# Mutating an antibody Fv against a retroviral RNase H domain

The target was the RNase H type-1 domain of the Gag-Pro-Pol polyprotein from sheep pulmonary adenomatosis virus: IPEATLIFTDGSSNGTAALIINHQTYYAQTSFSSAQVVELFAVHQALLTVPTSFNLFTDSSYVVGALQMIETVPIIGTTSPEVLNLFTLIQQVLHCRQHPCFFGHIRAHSTLPGALVQGNHTADVLTKQVFF

The starting Fv, with its heavy chain (HC) and light chain (LC) each numbered sequentially, was: VH: QVQLQQSGPRLVRPSQTLSLTCAISGDSVSSDLVLWSWIRQSPSRGLEWLGRTVYNNRWTDDYAVSVKSRITVNPDTSRNQFTLQLNSVTPEDTALYYCARVSNPDNRLSFIFDYWGQGTLVTVSS VL: QSALTQPASVSGSPGQSITISCTGTSSDFADPFGVSWYQQHPDKAPKVLLYEVSRRLSGVSSRFSGSKSGNTASLTISGLQAEDQADYHCSSYLYALRFVFGGGTKLTVL

In silico complex, binder last:
Amino acid sequence: IPEATLIFTDGSSNGTAALIINHQTYYAQTSFSSAQVVELFAVHQALLTVPTSFNLFTDSSYVVGALQMIETVPIIGTTSPEVLNLFTLIQQVLHCRQHPCFFGHIRAHSTLPGALVQGNHTADVLTKQVFF
Amino acid sequence: QVQLQQSGPRLVRPSQTLSLTCAISGDSVSSDLVLWSWIRQSPSRGLEWLGRTVYNNRWTDDYAVSVKSRITVNPDTSRNQFTLQLNSVTPEDTALYYCARVSNPDNRLSFIFDYWGQGTLVTVSS
Amino acid sequence: QSALTQPASVSGSPGQSITISCTGTSSDFADPFGVSWYQQHPDKAPKVLLYEVSRRLSGVSSRFSGSKSGNTASLTISGLQAEDQADYHCSSYLYALRFVFGGGTKLTVL
Repeated sequence: IPEATLIFTDGSSNGTAALIINHQTYYAQTSFSSAQVVELFAVHQALLTVPTSFNLFTDSSYVVGALQMIETVPIIGTTSPEVLNLFTLIQQVLHCRQHPCFFGHIRAHSTLPGALVQGNHTADVLTKQVFF
Repeated sequence: QVQLQQSGPRLVRPSQTLSLTCAISGDSVSSDLVLWSWIRQSPSRGLEWLGRTVYNNRWTDDYAVSVKSRITVNPDTSRNQFTLQLNSVTPEDTALYYCARVSNPDNRLSFIFDYWGQGTLVTVSS
Repeated sequence: QSALTQPASVSGSPGQSITISCTGTSSDFADPFGVSWYQQHPDKAPKVLLYEVSRRLSGVSSRFSGSKSGNTASLTISGLQAEDQADYHCSSYLYALRFVFGGGTKLTVL
């Protein structure tokens, strides 16, 4: 999305999500122990916080995959109540937002945000994407 | 040190526009993802968030539903201040008005009202 | 948007503990960690005590603690002191950088 706010997320297994919003780093604390779930929480926080359009990039294939299937996320047996609630919160925010957002998965250890600014390299680092 | 200094009239007649100014020192009104807000306080309703302006890649504003049709909050980057305009006031708008900064404590993605102006008691009566 | 519901007043004796409640709807707590508490002495602007439900701002006494269960957040003040006599306000972060405050609670220390 042209001229949209740039966001990067990273989650850790100690429960802390990091968000880089327009070159400033912010932290959000969770009780989750899975880095993948912590990164999903960071997505929820970005959705709550950035009122305008944004482009969010993550090295979590799980997060972008979950967002691609957000209306059909499996409930049975393999999803904790806490994670299911997080999906519900994300669904609710996506329904209420008035501006589009983009989520892209970039491979771990790929070249940095500078590559994303240079359009010719962006397609080489994205493996999954979803637009809302 | 961040300081917010309010100015504006203390008496406004019904149907007129209430205008208040909040001058900022120690920070910039265009600081990224820092909100500049107006809150009012009355005995009957307590603290009431009215609205805010914020710069994040561009300027955006949002307001409480109760006043949305009558309120404007504007930044002024050249003077490093922001303003409140509340149109078509009635005696129900009589309150103590505060401006406040909303920011992230310790770089956490949480929003607190950390610096407040001195308050301006505005009376709306004929 | 209705204000969050707080009791109008509470009282306690020095050394006691008191709890102030703050209740809203599920939409008022869209960010379940977006609850903050403010203390306001007479003729002063509010100041933040807690944010993220239970996290104290630096310099705030450990006598102040917070919790949340469902759609009710609580501020607990242990070891009441005379200087705790003030108004207390809860707030909740709504989505898209919007906020709501509670109606406020006047604490009297007897």

Nothing was measured in a laboratory, and every structure and outcome below was a computed prediction.

Variant 1. For binding to the target, LC Y95R was predicted to be beneficial. The tyrosine in CDR-L3 had rested against target C96, whereas the arginine only grazed target L48 and C96, so its own contacts did not explain the gain. Nearby, LC Y93 gained a hydrogen bond to target T49, while LC L97 lost its packing there. The mutation was carried forward.

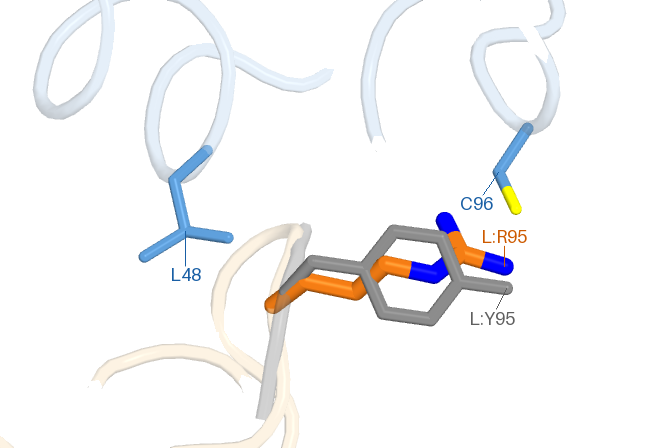
LC Y95R is shown beside target L48 and C96, with the old side chain gray, the new one orange and the target residues blue. Dashes in these pictures mark polar contacts in a single prediction; some don't hold up in repeat predictions, and the text doesn't count them.

Variant 2. When HC R58S and LC R95Y were modeled together, the complex was destabilized, and both were discarded. The short serine in CDR-H2 hardly reached target T52, against which the arginine had packed. The restored tyrosine returned to target C96, and LC Y93 lost its hydrogen bond to target T49. Undoing the previous gain probably contributed, but the serine's share could not be separated.

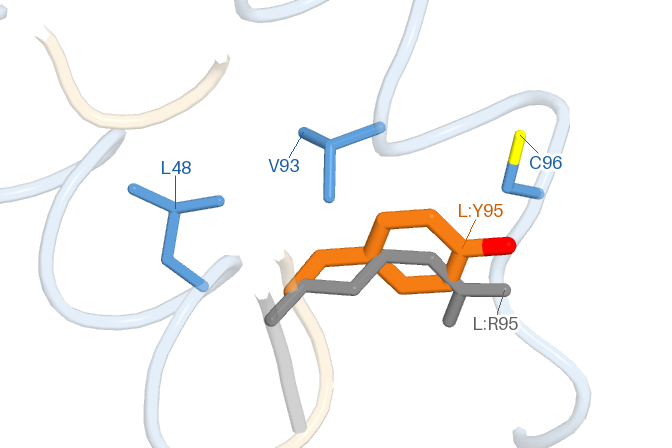
LC R95Y is shown with target L48, V93 and C96.

Variant 3. Carrying HC D32T, the binder was impaired in predicted binding relative to the best design so far. Both side chains at this CDR-H1 position only skimmed the target near N22 and Y26, suggesting an indirect cost. HC L33 lost its packing on target Y26, and LC Y93 its hydrogen bond to target T49, while HC N57 switched from the target E3 backbone to T5 and N22. The aspartate stayed.

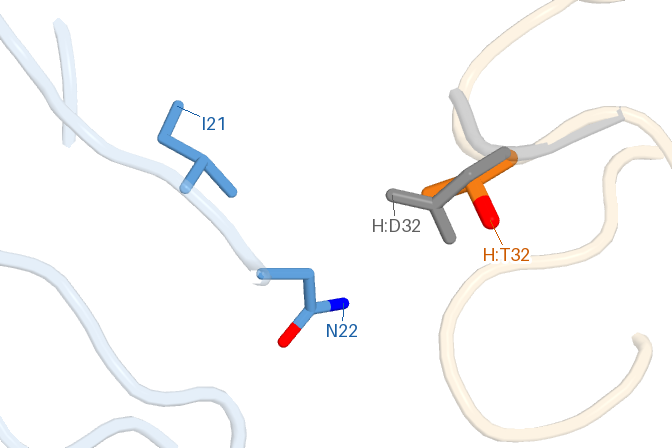
HC D32T is shown near target I21 and N22.

Variant 4. Compared with the best design so far, the binder carrying LC A96W showed essentially no change in predicted affinity. The tryptophan in CDR-L3 kept alanine's backbone hydrogen bond with target L48 and its contact with P51. It also bonded to the target L47 backbone and lay against L48, C96 and R97. Losses elsewhere, including LC F33 on target F41 and LC L97 on target P51, may have offset these additions. It was not kept.

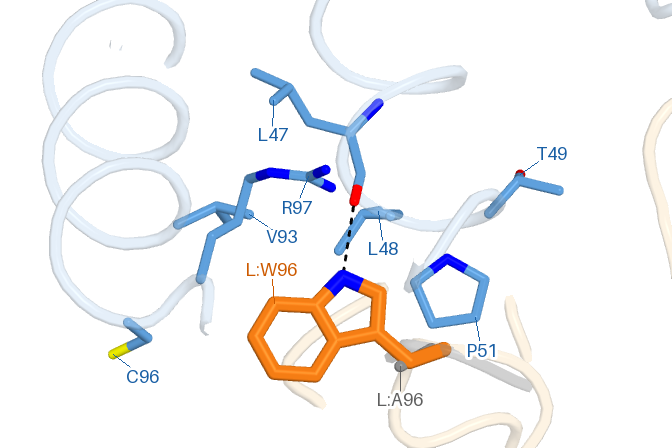
LC A96W is shown among target L47, L48, P51, C96 and R97.

Variant 5. HC N107E, HC L109N and LC Y93S rendered the binder far less potent in predicted binding, and were dropped. Both CDR-H3 residues had made backbone hydrogen bonds with target Y27, the leucine had packed against target L19, Y26 and Q45, and LC Y93 had engaged target L48 and T49. The variant could not be placed reliably on the target. Putting polar asparagine against a largely hydrophobic patch was a plausible cause, but it was not isolated.

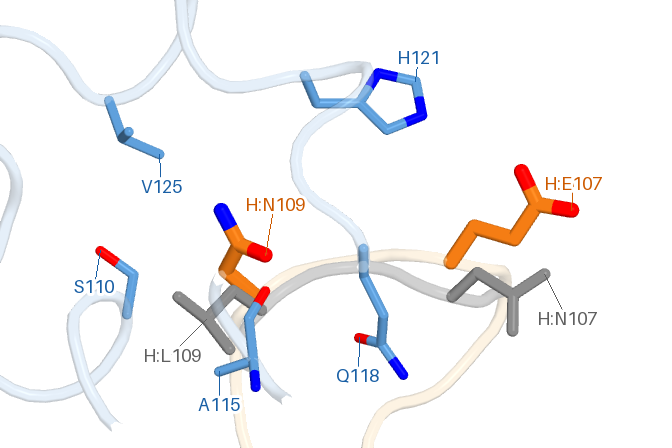
HC L109N and HC N107E are shown with target S110, A115, Q118, H121 and V125, with the old binder overlaid on the new pose.

Variant 6. HC R52K, N56L and N107W were evaluated together, and the prediction was strongly unfavorable. In CDR-H2, R52 had only brushed target P51, and N56 had hydrogen-bonded to target N22. In CDR-H3, N107 had paired with the target Y27 backbone. No trustworthy binding geometry emerged, so there were no new contacts from which to assign blame. None of the mutations was retained.

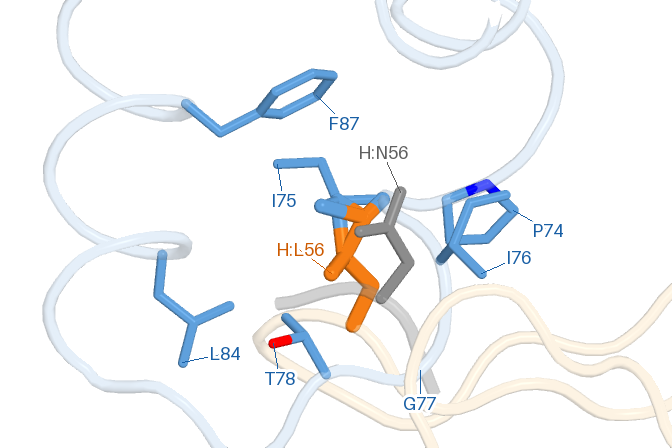
HC N56L is shown with target P74 through T78, L84 and F87, with the old binder overlaid on the new pose.

Variant 7. For binding to the target, HC L109F was computed to be beneficial. The phenylalanine preserved leucine's backbone hydrogen bond with target Y27 and its packing against L19, Y26 and Q45, and extended to target I21 and T49. The larger ring probably gave fuller coverage of the hydrophobic surface where the target's strands met a helix. It joined LC Y95R in the best design so far.

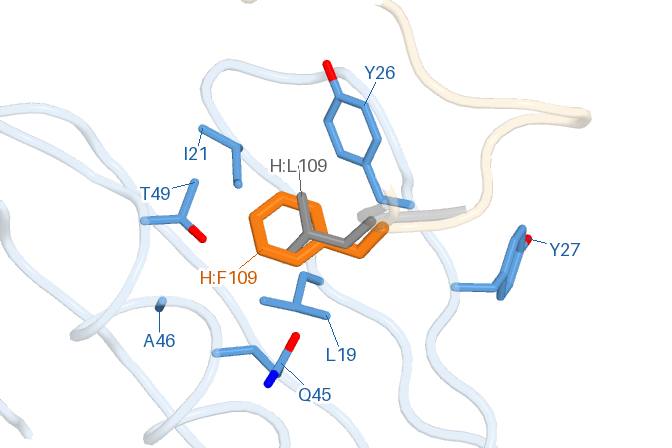
HC L109F is shown among target L19, I21, Y26, Y27, Q45 and T49.

Variant 8. When HC T60L and LC L94S were modeled, the complex was slightly destabilized, and neither was adopted. The leucine in CDR-H2 packed against target T52 and H99, where threonine had made only glancing contact with P51 and T52. However, HC R58 lost its own packing on target T52, so one contact may simply have replaced another. LC position 94 stayed at the fringe of target L48 with either side chain.

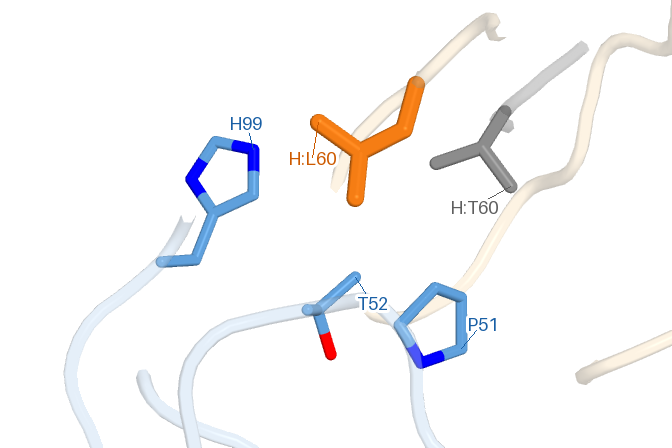
HC T60L is shown beside target P51, T52 and H99.

Variant 9. Carrying LC F33V, the binder was about unchanged in predicted binding. The phenylalanine in CDR-L1 had leaned on target F41, which the smaller valine scarcely reached. Either that aromatic contact contributed little, or adjustments such as LC L97 returning to target P51 made up for it. The phenylalanine remained.

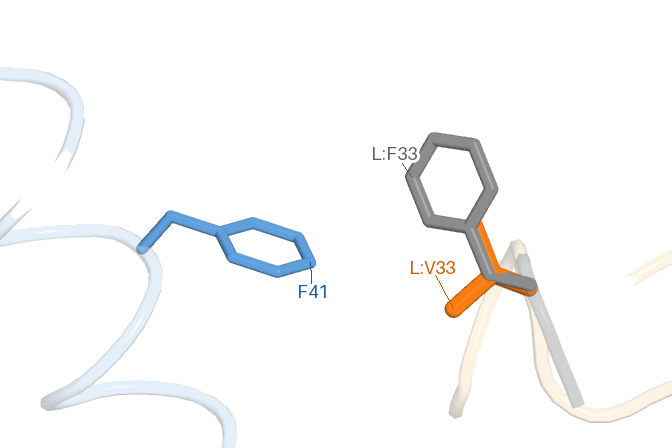
LC F33V is shown next to target F41.

Variant 10. Compared with the best design so far, the binder carrying LC R95F showed a loss of predicted affinity. By this stage the arginine packed against target L48, and phenylalanine touched both L48 and V93, so packing alone did not explain the loss. Since tyrosine had also fared worse, the position seemed to prefer a flexible, charged side chain to an aromatic ring. Arginine was retained.

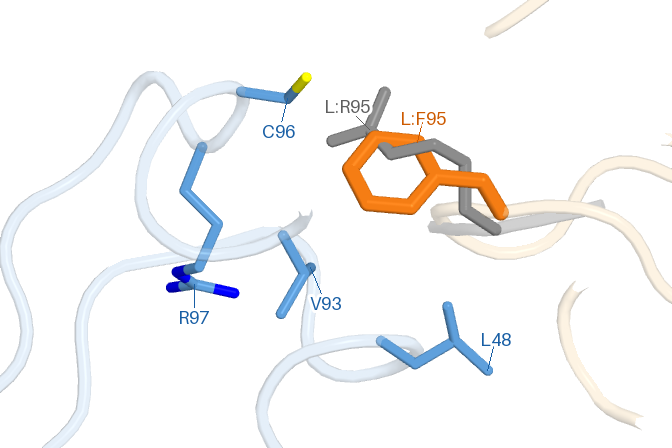
LC R95F is shown with target L48, V93, C96 and R97.

Variant 11. HC N56T and LC Y93N rendered the binder more potent in predicted binding, and both were carried forward. The threonine hydrogen-bonded to target N22, with which the old asparagine by then had only faint contact. LC N93 gave up tyrosine's packing on target L48 and T49 and its hydrogen bond to T49, making no lasting contact itself. Neighbors may have benefited: HC N57 bonded to target T5, LC R95 packed against target C96, and LC L97 against target P51. Neither mutation could be credited alone.

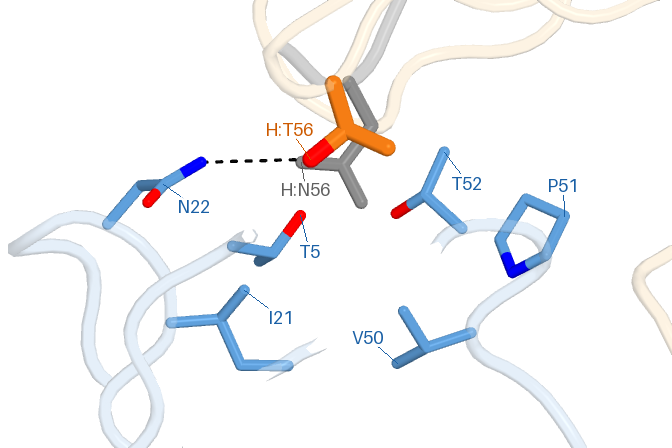
HC N56T is shown among target T5, I21, N22 and V50.

Variant 12. HC F109L and LC A30E were evaluated together, and the computed verdict was unfavorable. Leucine held on to target L19, Y26 and the Y27 backbone but lost the ring's packing on I21, Q45 and T49. In CDR-L1, glutamate settled against target L48, which alanine had only grazed. That addition apparently did not repay the thinner CDR-H3 packing, and the pair was rejected.

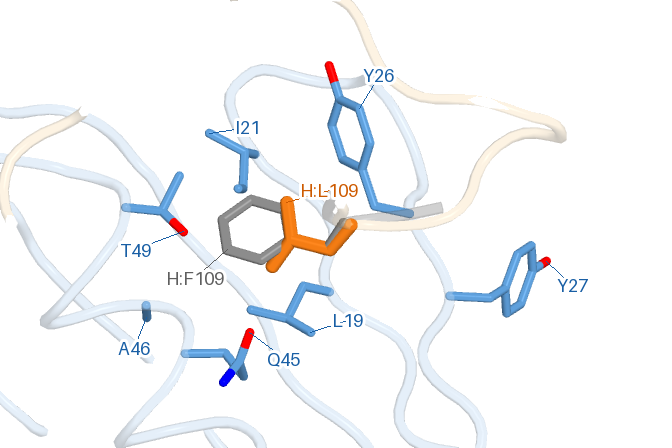
HC F109L is shown with target L19, I21, Y26, Q45 and T49.

Variant 13. For binding to the target, LC R55S was predicted to be inconsequential. The arginine in CDR-L2 had just reached target Q29, the serine made no persistent contact, and the other contacts held. The position appeared too peripheral for this exchange to matter, and it was left as arginine.

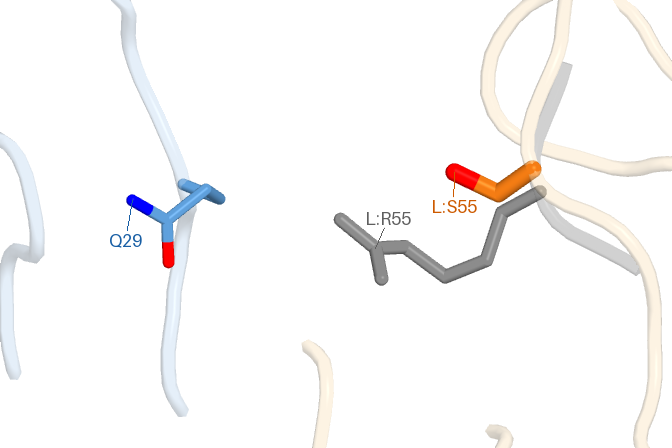
LC R55S is shown near target Q29.

Variant 14. When LC A30E and LC N93R were modeled, the stability of the complex was largely unaffected. Both replaced residues with little or no target contact. The glutamate hydrogen-bonded to target H44 and packed against L48 and L89, while the arginine bonded to target Q45 and T49 and lay along L48. The cost of taking charged groups out of water, or the lost bond between HC T56 and target N22, may have canceled these gains. The best design so far stood.

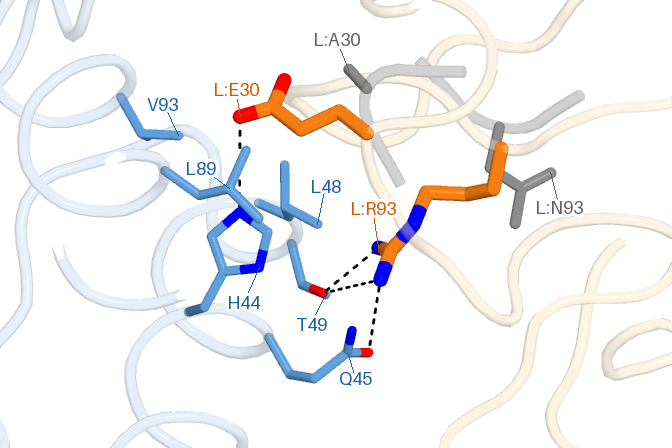
LC A30E and LC N93R are shown with target H44, Q45, L48, T49 and L89.

Variant 15. Carrying HC F109L alone, the binder was impaired in predicted binding relative to the best design so far. Leucine maintained the backbone bond with target Y27 and the packing on L19, Y26 and Q45, but no longer pressed against I21 or T49. This mirrored variant 7 and supported the inference that the ring's extra reach mattered. Phenylalanine was kept.

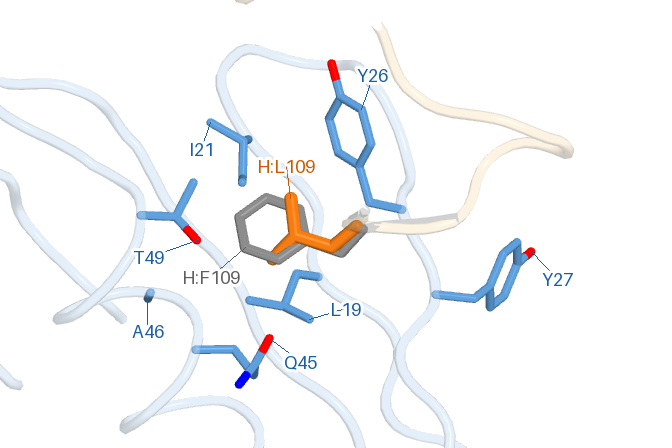
HC F109L is shown among target L19, I21, Y26, Y27, Q45 and T49.

Variant 16. Compared with the best design so far, the binder carrying HC N57Y, HC R108Y and LC A96I showed no appreciable change in predicted affinity. HC Y57 exchanged asparagine's hydrogen bonds to target T5 and N22 for bonding and packing with target E3. HC Y108 rested on target Y27, which arginine had only skimmed, and LC I96 reproduced alanine's contacts with target L48 and P51. Gains and losses seemed to balance, and none of the mutations was adopted.

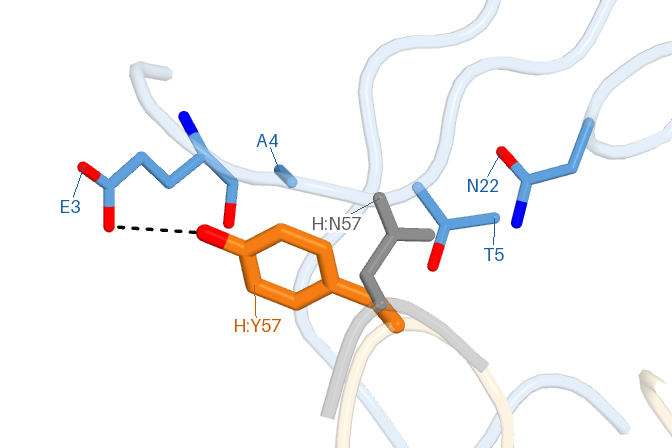
HC N57Y is shown beside target E3, A4, T5 and N22.

Variant 17. HC R58E, HC N107G and LC A30G rendered the binder neither more nor less potent in predicted binding, and were set aside. HC E58 packed against target T52 as arginine had, despite the opposite charge. HC G107 kept the hydrogen bond with target Y27, which ran between backbones and needed no side chain. LC G30, like alanine, hardly met the target. The preserved contacts probably explained the tolerance.

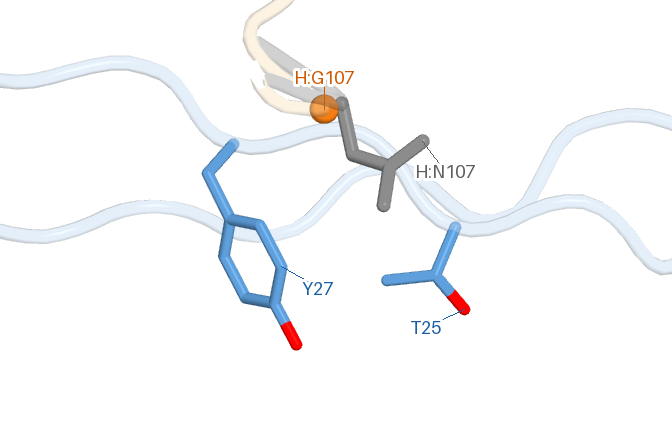
HC N107G is shown next to target T25 and Y27.

Variant 18. HC T56I, LC A30E and LC N93R were evaluated together, and the prediction was slightly favorable. Isoleucine traded threonine's hydrogen bond to target N22 for packing against T5 and V50. LC E30 again engaged target H44, L48 and L89, and LC R93 bonded to target Q45 and T49. Because the LC pair had been neutral in the same background in variant 14, the isoleucine's nonpolar contacts probably tipped the balance, at least alongside that pair. All three were carried forward.

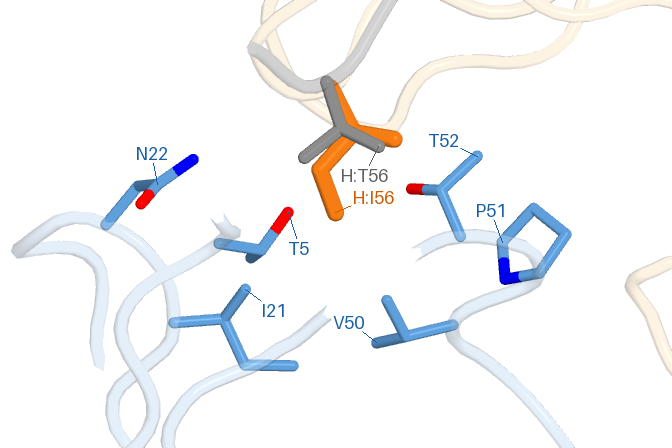
HC T56I is shown among target T5, I21, N22 and V50.

Variant 19. For binding to the target, HC T60S, HC F109L and LC E30V together were predicted to be inconsequential. HC position 60 stayed marginal to target P51 and T52, leucine again lost target I21 and T49, and valine kept only target L48 of glutamate's partners. Given the earlier cost of HC F109L, these contacts did not explain the result, although HC L33 packing on target T49 and HC R58 bonding to the target E3 backbone may have compensated. The mutations were not kept.

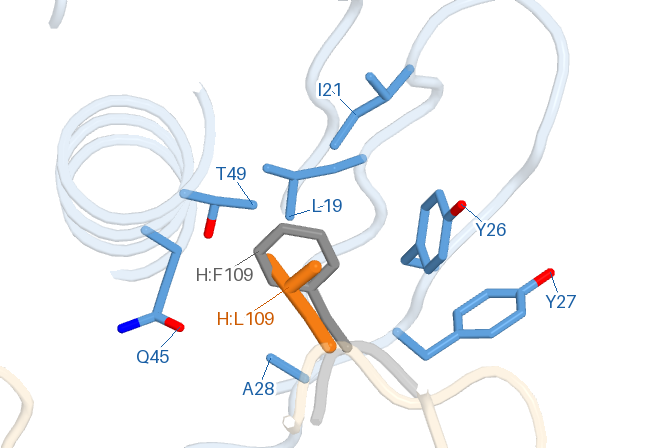
HC F109L is shown with target L19, I21, Y26, Y27, A28, Q45 and T49.

The best design overall was variant 18, which differed from the start by HC N56I and L109F and by LC A30E, Y93R and Y95R. It was predicted to bind far better than the starting Fv, with a confidently modeled interface.

Its sequence was: VH: QVQLQQSGPRLVRPSQTLSLTCAISGDSVSSDLVLWSWIRQSPSRGLEWLGRTVYINRWTDDYAVSVKSRITVNPDTSRNQFTLQLNSVTPEDTALYYCARVSNPDNRFSFIFDYWGQGTLVTVSS VL: QSALTQPASVSGSPGQSITISCTGTSSDFEDPFGVSWYQQHPDKAPKVLLYEVSRRLSGVSSRFSGSKSGNTASLTISGLQAEDQADYHCSSRLRALRFVFGGGTKLTVL

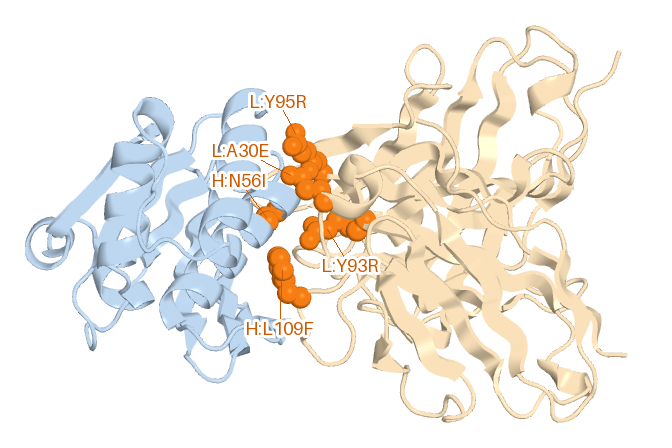
The whole final complex is shown with the target pale blue, the binder pale orange and the side chains that differ from the start as orange spheres.

Against this target, the predictions favored a CDR-H3 that paired its backbone with target Y27 through HC positions 107 and 109 and set a large hydrophobic side chain among target L19, I21, Y26, Q45 and T49. Phenylalanine at HC 109 outperformed leucine whenever that exchange was made alone, while HC 107 kept its backbone bond even as glycine. In CDR-H2, they leaned toward isoleucine at HC 56 against target T5 and V50, beside HC N57 bonding to target T5 and N22.

Along the target's helices, the predictions favored arginine over tyrosine or phenylalanine at LC 95, near target L48 and V93. LC 96 held a backbone bond with target L48 with small or large side chains. LC E30 and R93 supplied long polar side chains for target H44, Q45 and T49, though that pair brought no predicted gain by itself.

The predictions argued against threonine in place of HC D32, and most strongly against the two combinations that put glutamate or tryptophan at HC 107, one of which also made HC 109 polar, although no single mutation in them could be blamed. Added bulk at the rim often created contacts without improving predicted binding.